Designing a nanobody against a translationally-controlled tumor protein

The problem this site poses is one of mixed chemistry. An exposed strand offers its backbone for pairing, greasy and aromatic side chains sit beside it, and the loops around it carry a good deal of negative charge. A binder has to satisfy all three at once. The target is a putative translationally-controlled tumor protein from Oxymonadida, and the binder is a nanobody, a single antibody domain that reaches its target mainly through three loops, CDR1, CDR2 and CDR3. Every structure and every outcome described here was computed by modelling the complexes and scoring them; nothing was measured, and whether any of these designs really binds is unknown.

The target sequence: MRIYKDIFTNDEMCSDAFPLKLISSVVMEIEAKMIKEGVGDIDIGANPSSEEAEDAIQDDVVMVNNVISVFHLQETPFDKKSFMTYIKAYMKRIKEYLEKNKPERVAGFMADIQDFVKDILKRFDDFQFFTGEQMDPEAGIAIMFYKEDGITPYFYFFRDGLKEEKY

The starting nanobody: QVQLVESGGGLVQAGGSLRLSCAASGFGGGVVSRHWYRQAPGKEREWVAAIMVKSGELHYADSVKGRFTISRDNAKNTVYLQMNSLKPEDTAVYYCNVLRKIGNGIYISYWGQGTQVTVSA

Modelled complex:
């Protein structure tokens, strides 16, 4: 099993215990799952299933995104402007890291990353964004979206912002 | 209380059309997606269509693409399923479903009571 950690914070971001696909030289895709949670150990602020109105609501269940839960990913809000500010700084930081540590990756990263960023911006409202557990605003992120079934969550990760550790 | 109420089911001849409605009430916010599912007698519940609330992106099961259209009226908090070119195999109880975010990676899935659609040969 491989754990993928943020190169800057060492936060555990994902692993190959989940379905993993390289969709380009710069993007890893992870398939997540909504897991039915039988125990209500989570404070939800509202409790619509706890009153005598249970007969009016069929099978309300708590669902947990398994990748967010396992890796303690933390939602971070972006609009297009704040994302542009973030991604420009992040791509520069990755390029500098690659120049020092993996110079053979620089050309591939620079060639492919712009098309990925353009796709994110084109479909921006499709995505939700997460930091690692430490919530470092300058480190890597997970980018969540849904595909054709509308119910299975997927994550994009910047491949060159991750380092793998074997276990 | 959170409520989902389906309506618009009925009996229709093959080739006909129906429009289902799902009115939602009692949600404070955080709705991620609205779905239609269906369950034929003796079969497992199957997913039919979805609309992603923030982006407006639409998704369909292969079995209904080109025949069914999901849409919404945000002012009425209502989702619709326009079903055209109906076939006997579309006969099922149709359920609406809401996925609502309530925390970091934590959601509640809500179900309506269902509305019967029967398509005669």
């Amino acid at each position: 099993m491989r754990i993928y950690k943020d190169i800057f914070t060492n936060d555990e971001m994902c692993s190959d215990a989940f379905p993993l696909k390289l969709i380009s030289s710069v993007v890893m895709e992870i398939e997540a799952k909504m897991i039915k949670e039988g125990v209500g150990d989570i404070d939800i602020g509202a409790n619509p299933s706890s009153e005598e109105a249970e007969d009016a609501i069929q099978d309300d269940v708590v669902m947990v995104n398994n990748v967010i839960s396992v890796f303690h990913l933390q939602e971070t809000p972006f609009d297009k402007k704040s994302f542009m500010t973030y991604i420009k700084a992040y791509m520069k930081r990755i390029k500098e890291y690659l120049e020092k540590n993996k110079p053979e990756r620089v050309a591939g990263f620079m060639a492919d990353i712009q098309d990925f960023v353009k796709d994110i911006l084109k479909r921006f409202d499709d995505f939700q964004f997460f930091t690692g557990e430490q919530m470092d605003p300058e480190a890597g992120i997970a980018i969540m979206f849904y595909k054709e079934d509308g119910i299975t969550p997927y994550f994009y990760f910047f491949r060159d912002g991750l380092k793998e550790e074997k276990y | 209380q959170v409520q989902l109420v389906e309506s618009g089911g009925g009996l229709v001849q093959a080739g006909g059309s129906l429009r289902l409605s799902c009115a939602a009430s009692g949600f404070g916010g955080g709705v991620v997606s609205r779905h239609w599912y269906r369950q034929a007698p003796g079969k497992e519940r199957e997913w039919v269509a979805a609309i992603m609330v923030k982006s407006g992106e639409l998704h369909y099961a292969d079995s209904v693409k080109g025949r069914f259209t999901i849409s919404r009226d945000n002012a009425k908090n209502t989702v619709y399923l326009q079903m055209n070119s109906l076939k006997p195999e579309d006969t099922a109880v149709y359920y609406c479903n809401v996925l609502r975010k309530i925390g970091n990676g934590i959601y509640i899935s809500y179900w309506g009571q269902g509305t019967q659609v029967t398509v005669s040969a």

Residues are numbered sequentially along each chain shown. In the starting model, CDR3 of the binder ran along the target's strand, with Gly105, Tyr107 and Ser109 pairing backbone to backbone with the target's Asn65, Met63 and Val61. The binder's Lys101 formed a salt bridge with the target's Glu75. CDR2 lay over the target's acidic Asp125 and Asp126, and its His59 hydrogen-bonded to the backbone of Lys147 and Glu148. This was the first working design.

1. The first variant changed CDR3. Carrying Lys101 to Leu, the binder was probably a far weaker one than the working design, which stayed as it was. The lysine had held the target's Glu75 through a salt bridge. With leucine, the model gave no dependable placement, so no new contacts can be read. A likely reason is that leucine has neither the charge nor the polarity to answer a glutamate.

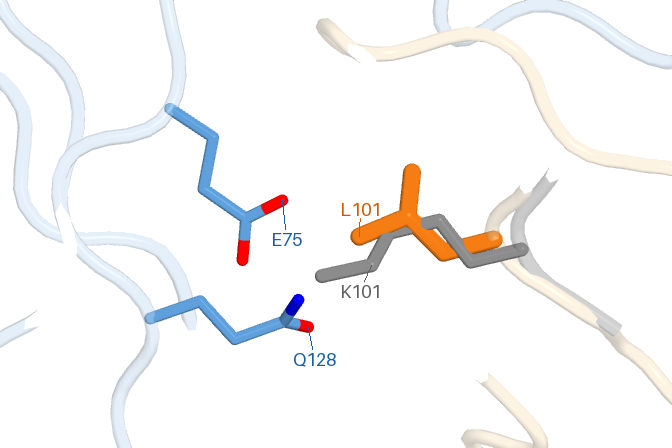
The replacement Lys101 to Leu in close-up, with the old side chain in gray, the new one in orange, and the target's Glu75 and Gln128 in blue. The close-ups each come from a single predicted structure, whose polar contacts are dashed; some don't hold up in repeat predictions, and the text doesn't count them.

2. Next came a neighbor in CDR3. If the binder were given Leu99 to Glu, it would likely bind the target far worse, so the replacement was dropped. The leucine had only brushed the target's Met34, Met63 and Tyr146. The glutamate variant again had no trustworthy interface to inspect. Presumably a negative charge was poorly suited to such largely greasy surroundings.

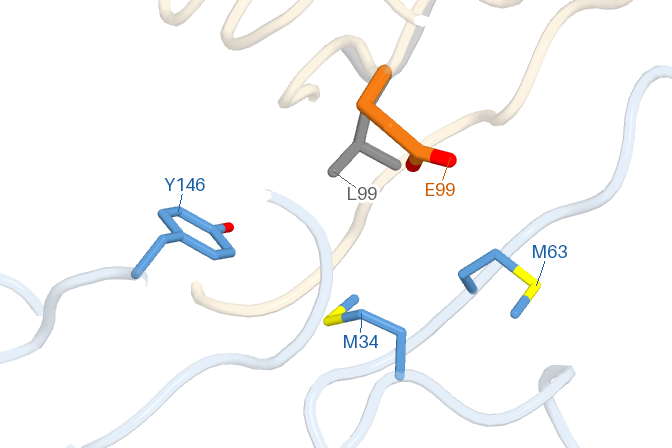
The replacement Leu99 to Glu, shown with the target's Met34, Met63 and Tyr146.

3. The third variant moved to CDR2. The Met52 to Ile variant was thought to leave this binder less able to bind the target, and the working design was kept. Methionine had rested against the target's Tyr146; isoleucine sat against Gly150 instead. The binder's Lys54 gained a hydrogen bond to the backbone of the target's Phe127, but that did not rescue the prediction. Losing the contact with an aromatic ring may have been the cost.

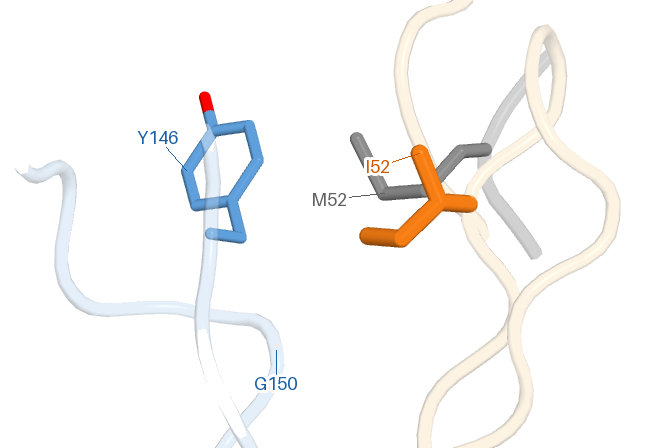
The replacement Met52 to Ile, shown with the target's Tyr146 and Gly150.

4. Two replacements came together here, one in CDR2 and one in CDR3. Carrying Ser55 to Met and Ile108 to Val, the binder was probably a weaker one than the working design, and neither was kept. Serine had touched both of the target's Asp125 and Asp126; methionine touched only Asp125. Valine at 108 settled against the target's Asp60, where isoleucine had made only light contact. Elsewhere, the binder's His59 lost its hydrogen bond to the backbone of Lys147. Greasy methionine may have suited the acidic patch poorly, but the pair cannot be separated.

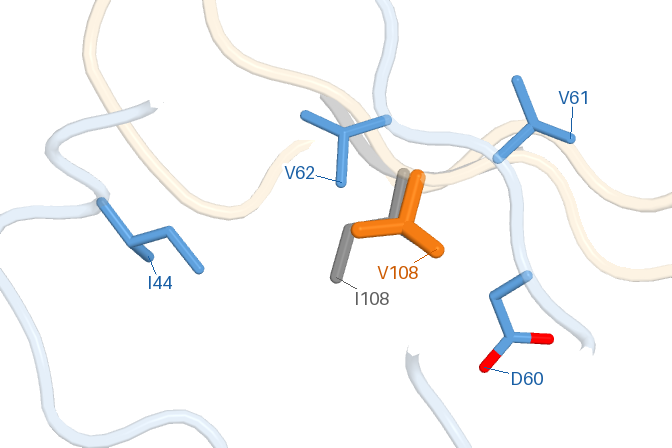
The replacement Ile108 to Val, shown with the target's Asp60, Val61 and Val62.

5. The fifth variant altered the end of the strand-pairing stretch in CDR3. If the binder were given Ser109 to Thr, it would likely bind the target better, and threonine was carried forward. The backbone pairing with the target's Val61 survived, while the side chain's contact with Met63 was lost. Away from the replacement, the binder's His35 reached Gly150 and its Trp47 gained a hydrogen bond to the backbone of Asp149. Those distant gains may have helped, but the contacts at 109 itself do not explain the result.

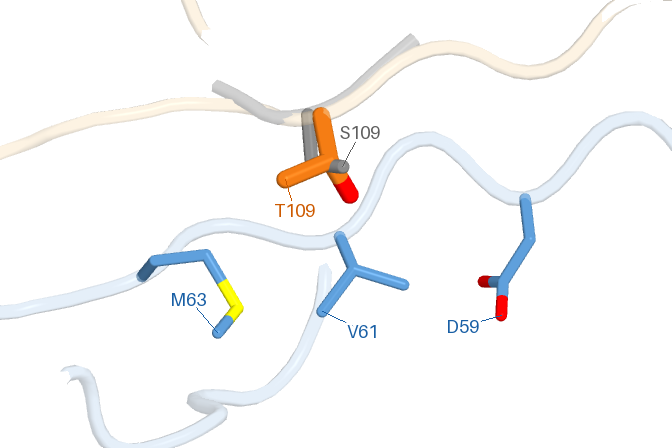
The replacement Ser109 to Thr, shown with the target's Asp59, Val61 and Met63.

6. The sixth variant put a side chain where there had been none. The Gly105 to Arg variant was thought to leave this binder far less able to bind the target, so glycine stayed. Glycine's backbone had paired with that of the target's Asn65. With arginine, the model no longer offered an interface that could be trusted. Arginine's bulk may simply have been too much so close to the strand.

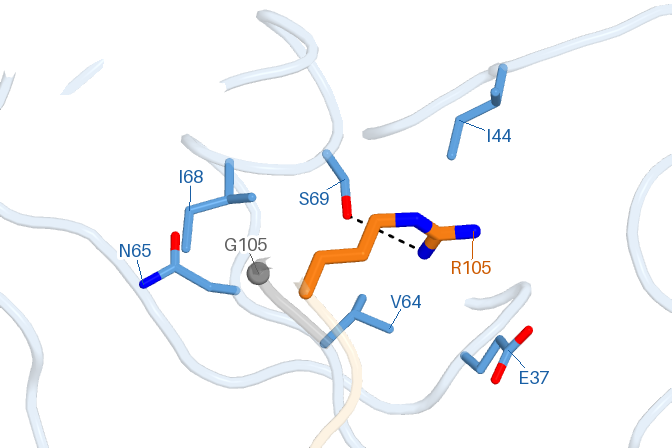
The replacement Gly105 to Arg, shown with the target's Val64, Asn65 and Ile68 among its neighbors.

7. Another pair followed, both in CDR3. Carrying Tyr107 to Arg and Tyr110 to Gln, the binder was probably a far weaker one than the working design, which was left unchanged. Tyr107 had lain against the target's Met34 and Met63 while pairing with the backbone of Met63; Tyr110 had made only slight contact with Asp60. No reliable arrangement emerged for the double variant. Putting a charge in place of an aromatic ring among methionines is a plausible cause, though the two replacements were not tested apart.

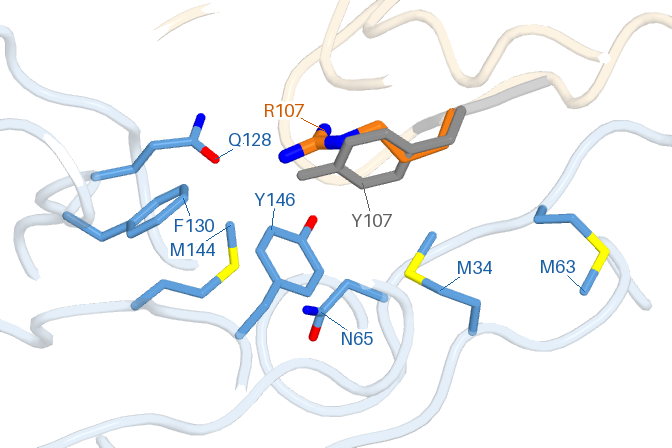
The replacement Tyr107 to Arg, shown with the target's Met34, Met63 and Tyr146 among its neighbors.

8. This variant joined CDR2 and CDR3. If the binder were given Lys54 to Arg and Lys101 to Gln, it would likely bind the target better, and both were carried forward. Lys54 had touched the target's Asp125; Arg54 kept that contact, added a salt bridge to it, and hydrogen-bonded to the backbone of Phe127. At 101, the salt bridge with Glu75 gave way to hydrogen bonds with Glu75 and Gln128. Both new side chains could plausibly suit their polar partners, but the gain belongs to the pair.

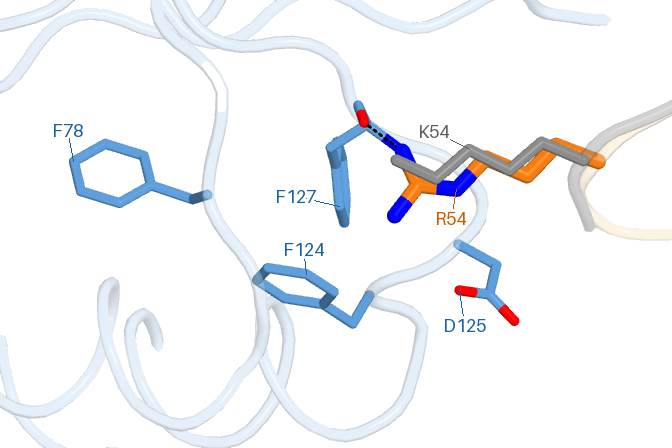
The replacement Lys54 to Arg, shown with the target's Phe124, Asp125 and Phe127.

9. The ninth variant turned to CDR1. The Val32 to Asn variant was thought to leave this binder about as able to bind the target, and valine was retained. Valine had leaned on the target's Tyr146, whereas asparagine made only faint contact with Gln128 and Tyr146. The binder's His35 and Met52 also lost contact with Gly150, while its Thr109 gained Met63. These small shifts may have offset one another.

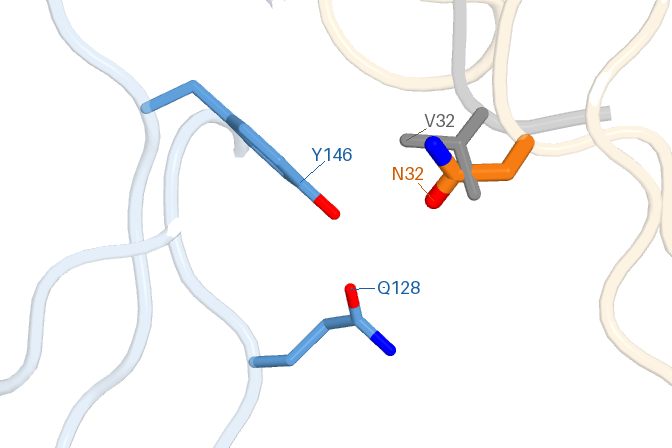
The replacement Val32 to Asn, shown with the target's Gln128 and Tyr146.

10. Position 101 was revisited, now starting from glutamine. Carrying Gln101 to Leu, the binder was probably a far weaker one than the working design, and glutamine remained. Its hydrogen bonds to the target's Glu75 and Gln128 had no readable successor, because the model could not place the variant with confidence. The likely reason is that leucine's side chain cannot form hydrogen bonds with these polar partners.

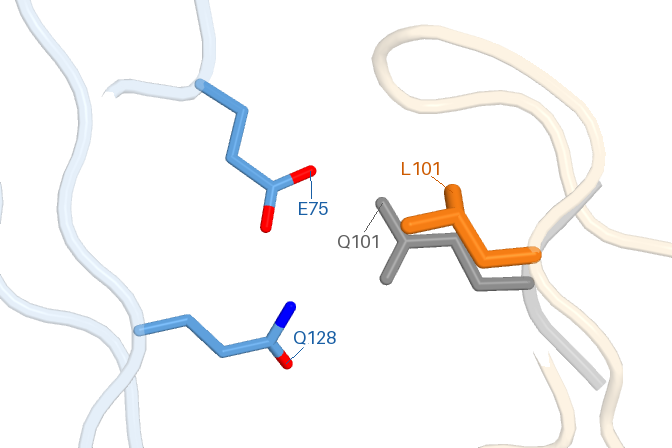
The replacement Gln101 to Leu, shown with the target's Glu75 and Gln128.

11. The next variant reversed an earlier replacement. If the binder were given Thr109 to Ser, it would likely bind the target about equally well, and threonine was kept. In the working design, threonine's side chain had hydrogen-bonded to the backbone of the target's Val61, beside the backbone pairing. Serine kept only the pairing, while the binder's Ile106 gained contact with Ile42. The two residues are both small and polar, so near-equivalence is reasonable, and the earlier advantage of threonine now looked less certain.

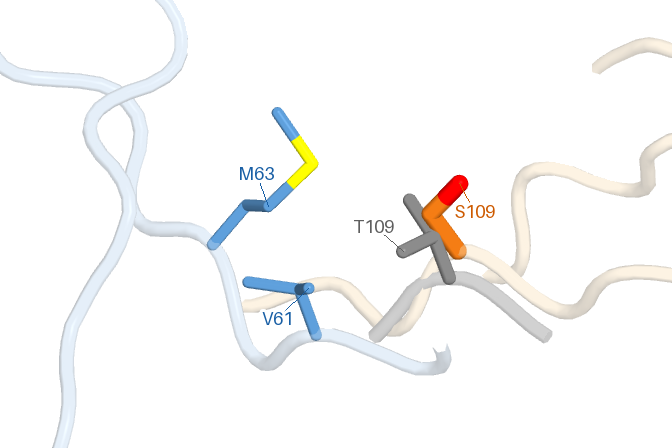
The replacement Thr109 to Ser, shown with the target's Val61 and Met63.

12. Position 99 also came round again. The Leu99 to Met variant was thought to leave this binder about as able to bind the target, and leucine stayed. Leucine had lightly touched Met34, Gly150 and Ile151 on the target; methionine lay more firmly against Met34 and Tyr146, though the binder's His35 lost Gly150. Both side chains are greasy, which probably matters more here than their exact shape.

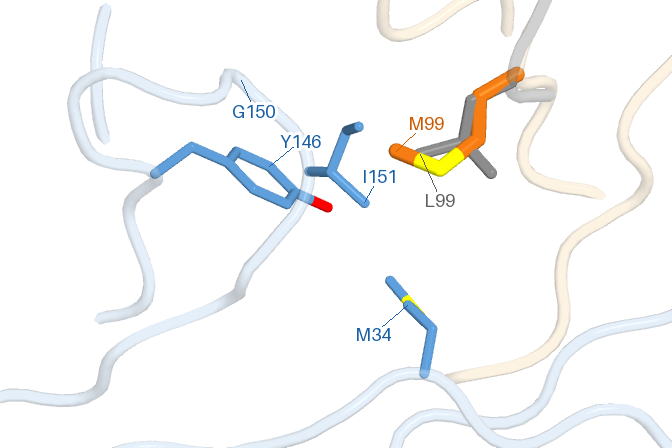
The replacement Leu99 to Met, shown with the target's Met34, Tyr146, Gly150 and Ile151.

13. The glycine of CDR3 was tested once more. Carrying Gly105 to Lys, the binder was probably a far weaker one than the working design, and glycine was kept again. The backbone pairing with the target's Asn65 was the contact at stake, and the lysine variant yielded no interface clear enough to describe. As with arginine, a long side chain may not have fitted, though both were also positively charged.

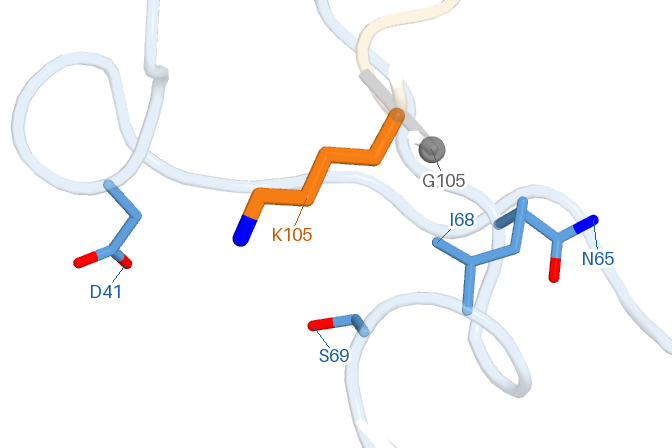
The replacement Gly105 to Lys, shown with the target's Asp41, Asn65, Ile68 and Ser69.

14. Here CDR1 and CDR3 changed together. If the binder were given His35 to Lys and Tyr107 to Phe, it would likely bind the target worse, so neither was adopted. His35 had rested on the target's Gly150; lysine only grazed Gly150 and Ile151. Phe107 kept both the contact with Met34 and the backbone pairing with Met63. The visible loss was therefore at 35, but the pair was not separated, and tyrosine's missing hydroxyl could also have mattered.

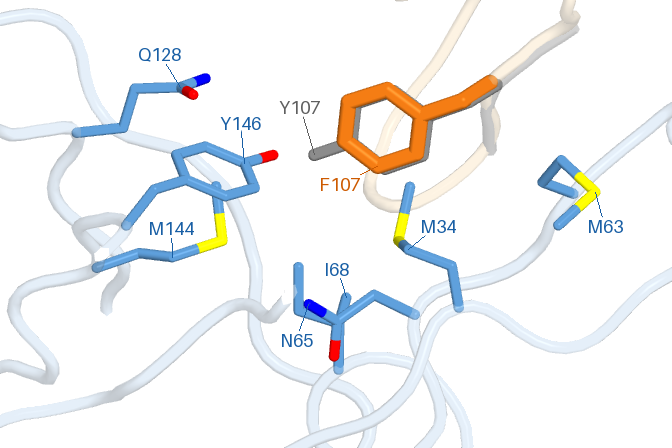
The replacement Tyr107 to Phe, shown with the target's Met34, Met63 and Tyr146 among its neighbors.

15. The fifteenth variant reversed a charge in CDR2. The Glu57 to Arg variant was thought to leave this binder better able to bind the target, and arginine was carried forward. Glutamate had sat close to the target's Asp126, negative beside negative. Arginine lay against that aspartate and formed a salt bridge with it, and the binder's Ser55 gained a hydrogen bond to the same residue. Exchanging repulsion for attraction is the probable reason.

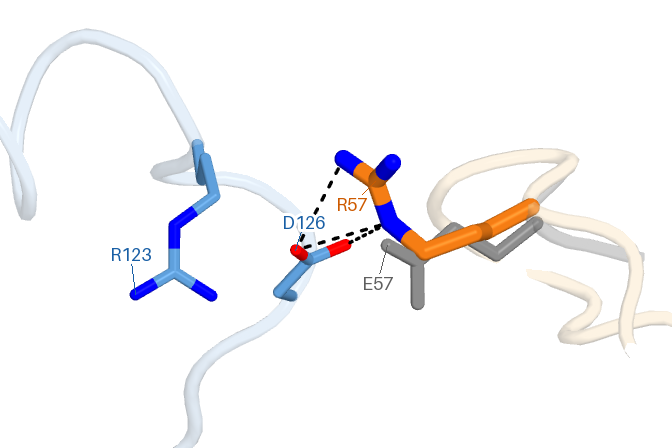
The replacement Glu57 to Arg, shown with the target's Arg123 and Asp126.

16. Attention returned to CDR3. Carrying Arg100 to Gln, the binder was probably little different from the working design, and arginine stayed. Neither side chain held any steady contact with the target, which fits the lack of a clear effect.

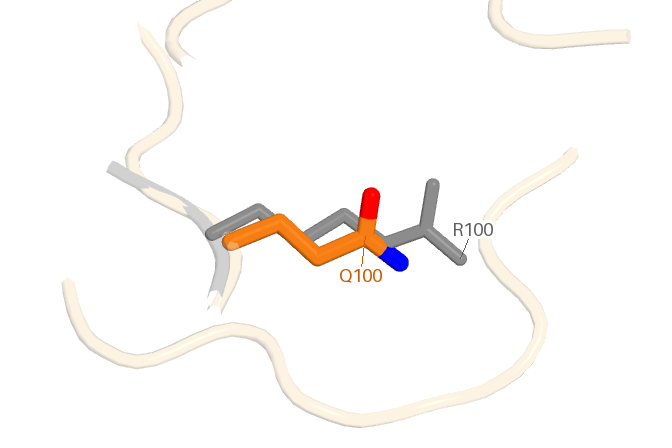
The replacement Arg100 to Gln, with no target residue close enough to be drawn.

17. The last variant was a small trim in CDR3. If the binder were given Ile106 to Val, it would likely bind the target about equally well, and isoleucine was retained. Both side chains made the same light contacts with the target's Val62, Met63 and Val64. Both are greasy and similar in size, so the close match is unsurprising.

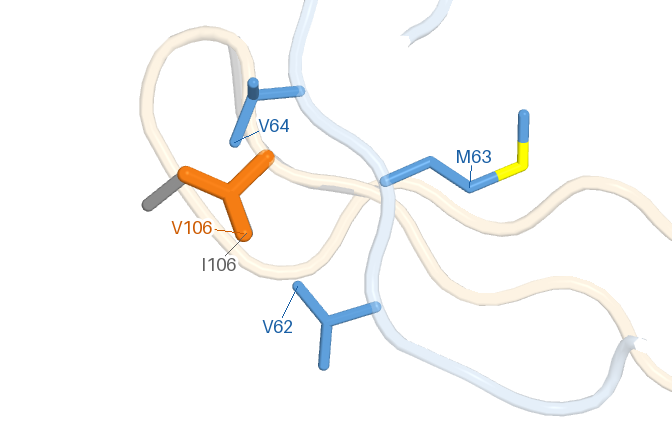
The replacement Ile106 to Val, shown with the target's Val62, Met63 and Val64.

The best design overall was therefore the one reached with Glu57 to Arg. It also carried Lys54 to Arg, Lys101 to Gln and Ser109 to Thr, and was predicted to be a far stronger binder than the starting nanobody.

The final nanobody: QVQLVESGGGLVQAGGSLRLSCAASGFGGGVVSRHWYRQAPGKEREWVAAIMVRSGRLHYADSVKGRFTISRDNAKNTVYLQMNSLKPEDTAVYYCNVLRQIGNGIYITYWGQGTQVTVSA

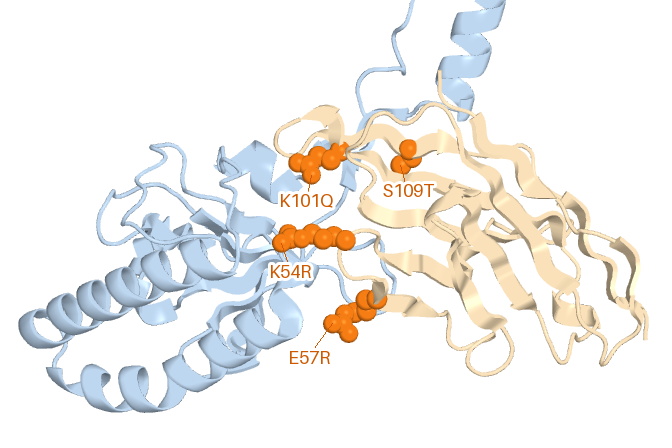
The whole final complex, with the target in pale blue, the binder in pale orange, and the side chains that differ from the start as orange spheres.

What, then, did this target seem to want? The predictions favored a CDR3 that keeps its backbone pairing along the target's strand, through binder positions 105, 107 and 109. Position 105 was best left as glycine: both long, positively charged side chains were predicted to be severely harmful. At 107 an aromatic residue looked advisable, although both tests there came with a second replacement. At 109 serine and threonine both appeared usable.

Over the target's acidic patch, the predictions favored positive charge. Arginine at 57, facing Asp126, had the clearest support because it was tested alone. Arginine at 54, facing Asp125, was promising but shared its gain with the replacement at 101. There, opposite Glu75 and Gln128, the side chain should be polar and able to hydrogen-bond; leucine was predicted to fail badly from either starting point.

Near Met34 and Tyr146, position 99 favored a greasy residue and tolerated no negative charge in the one test made, while methionine at 52 looked better than isoleucine. Positions 32, 100 and 106 seemed forgiving of the single changes tried. Serine at 55 and histidine at 35 are sensible to keep, with more doubt, since each was tested only as part of a pair.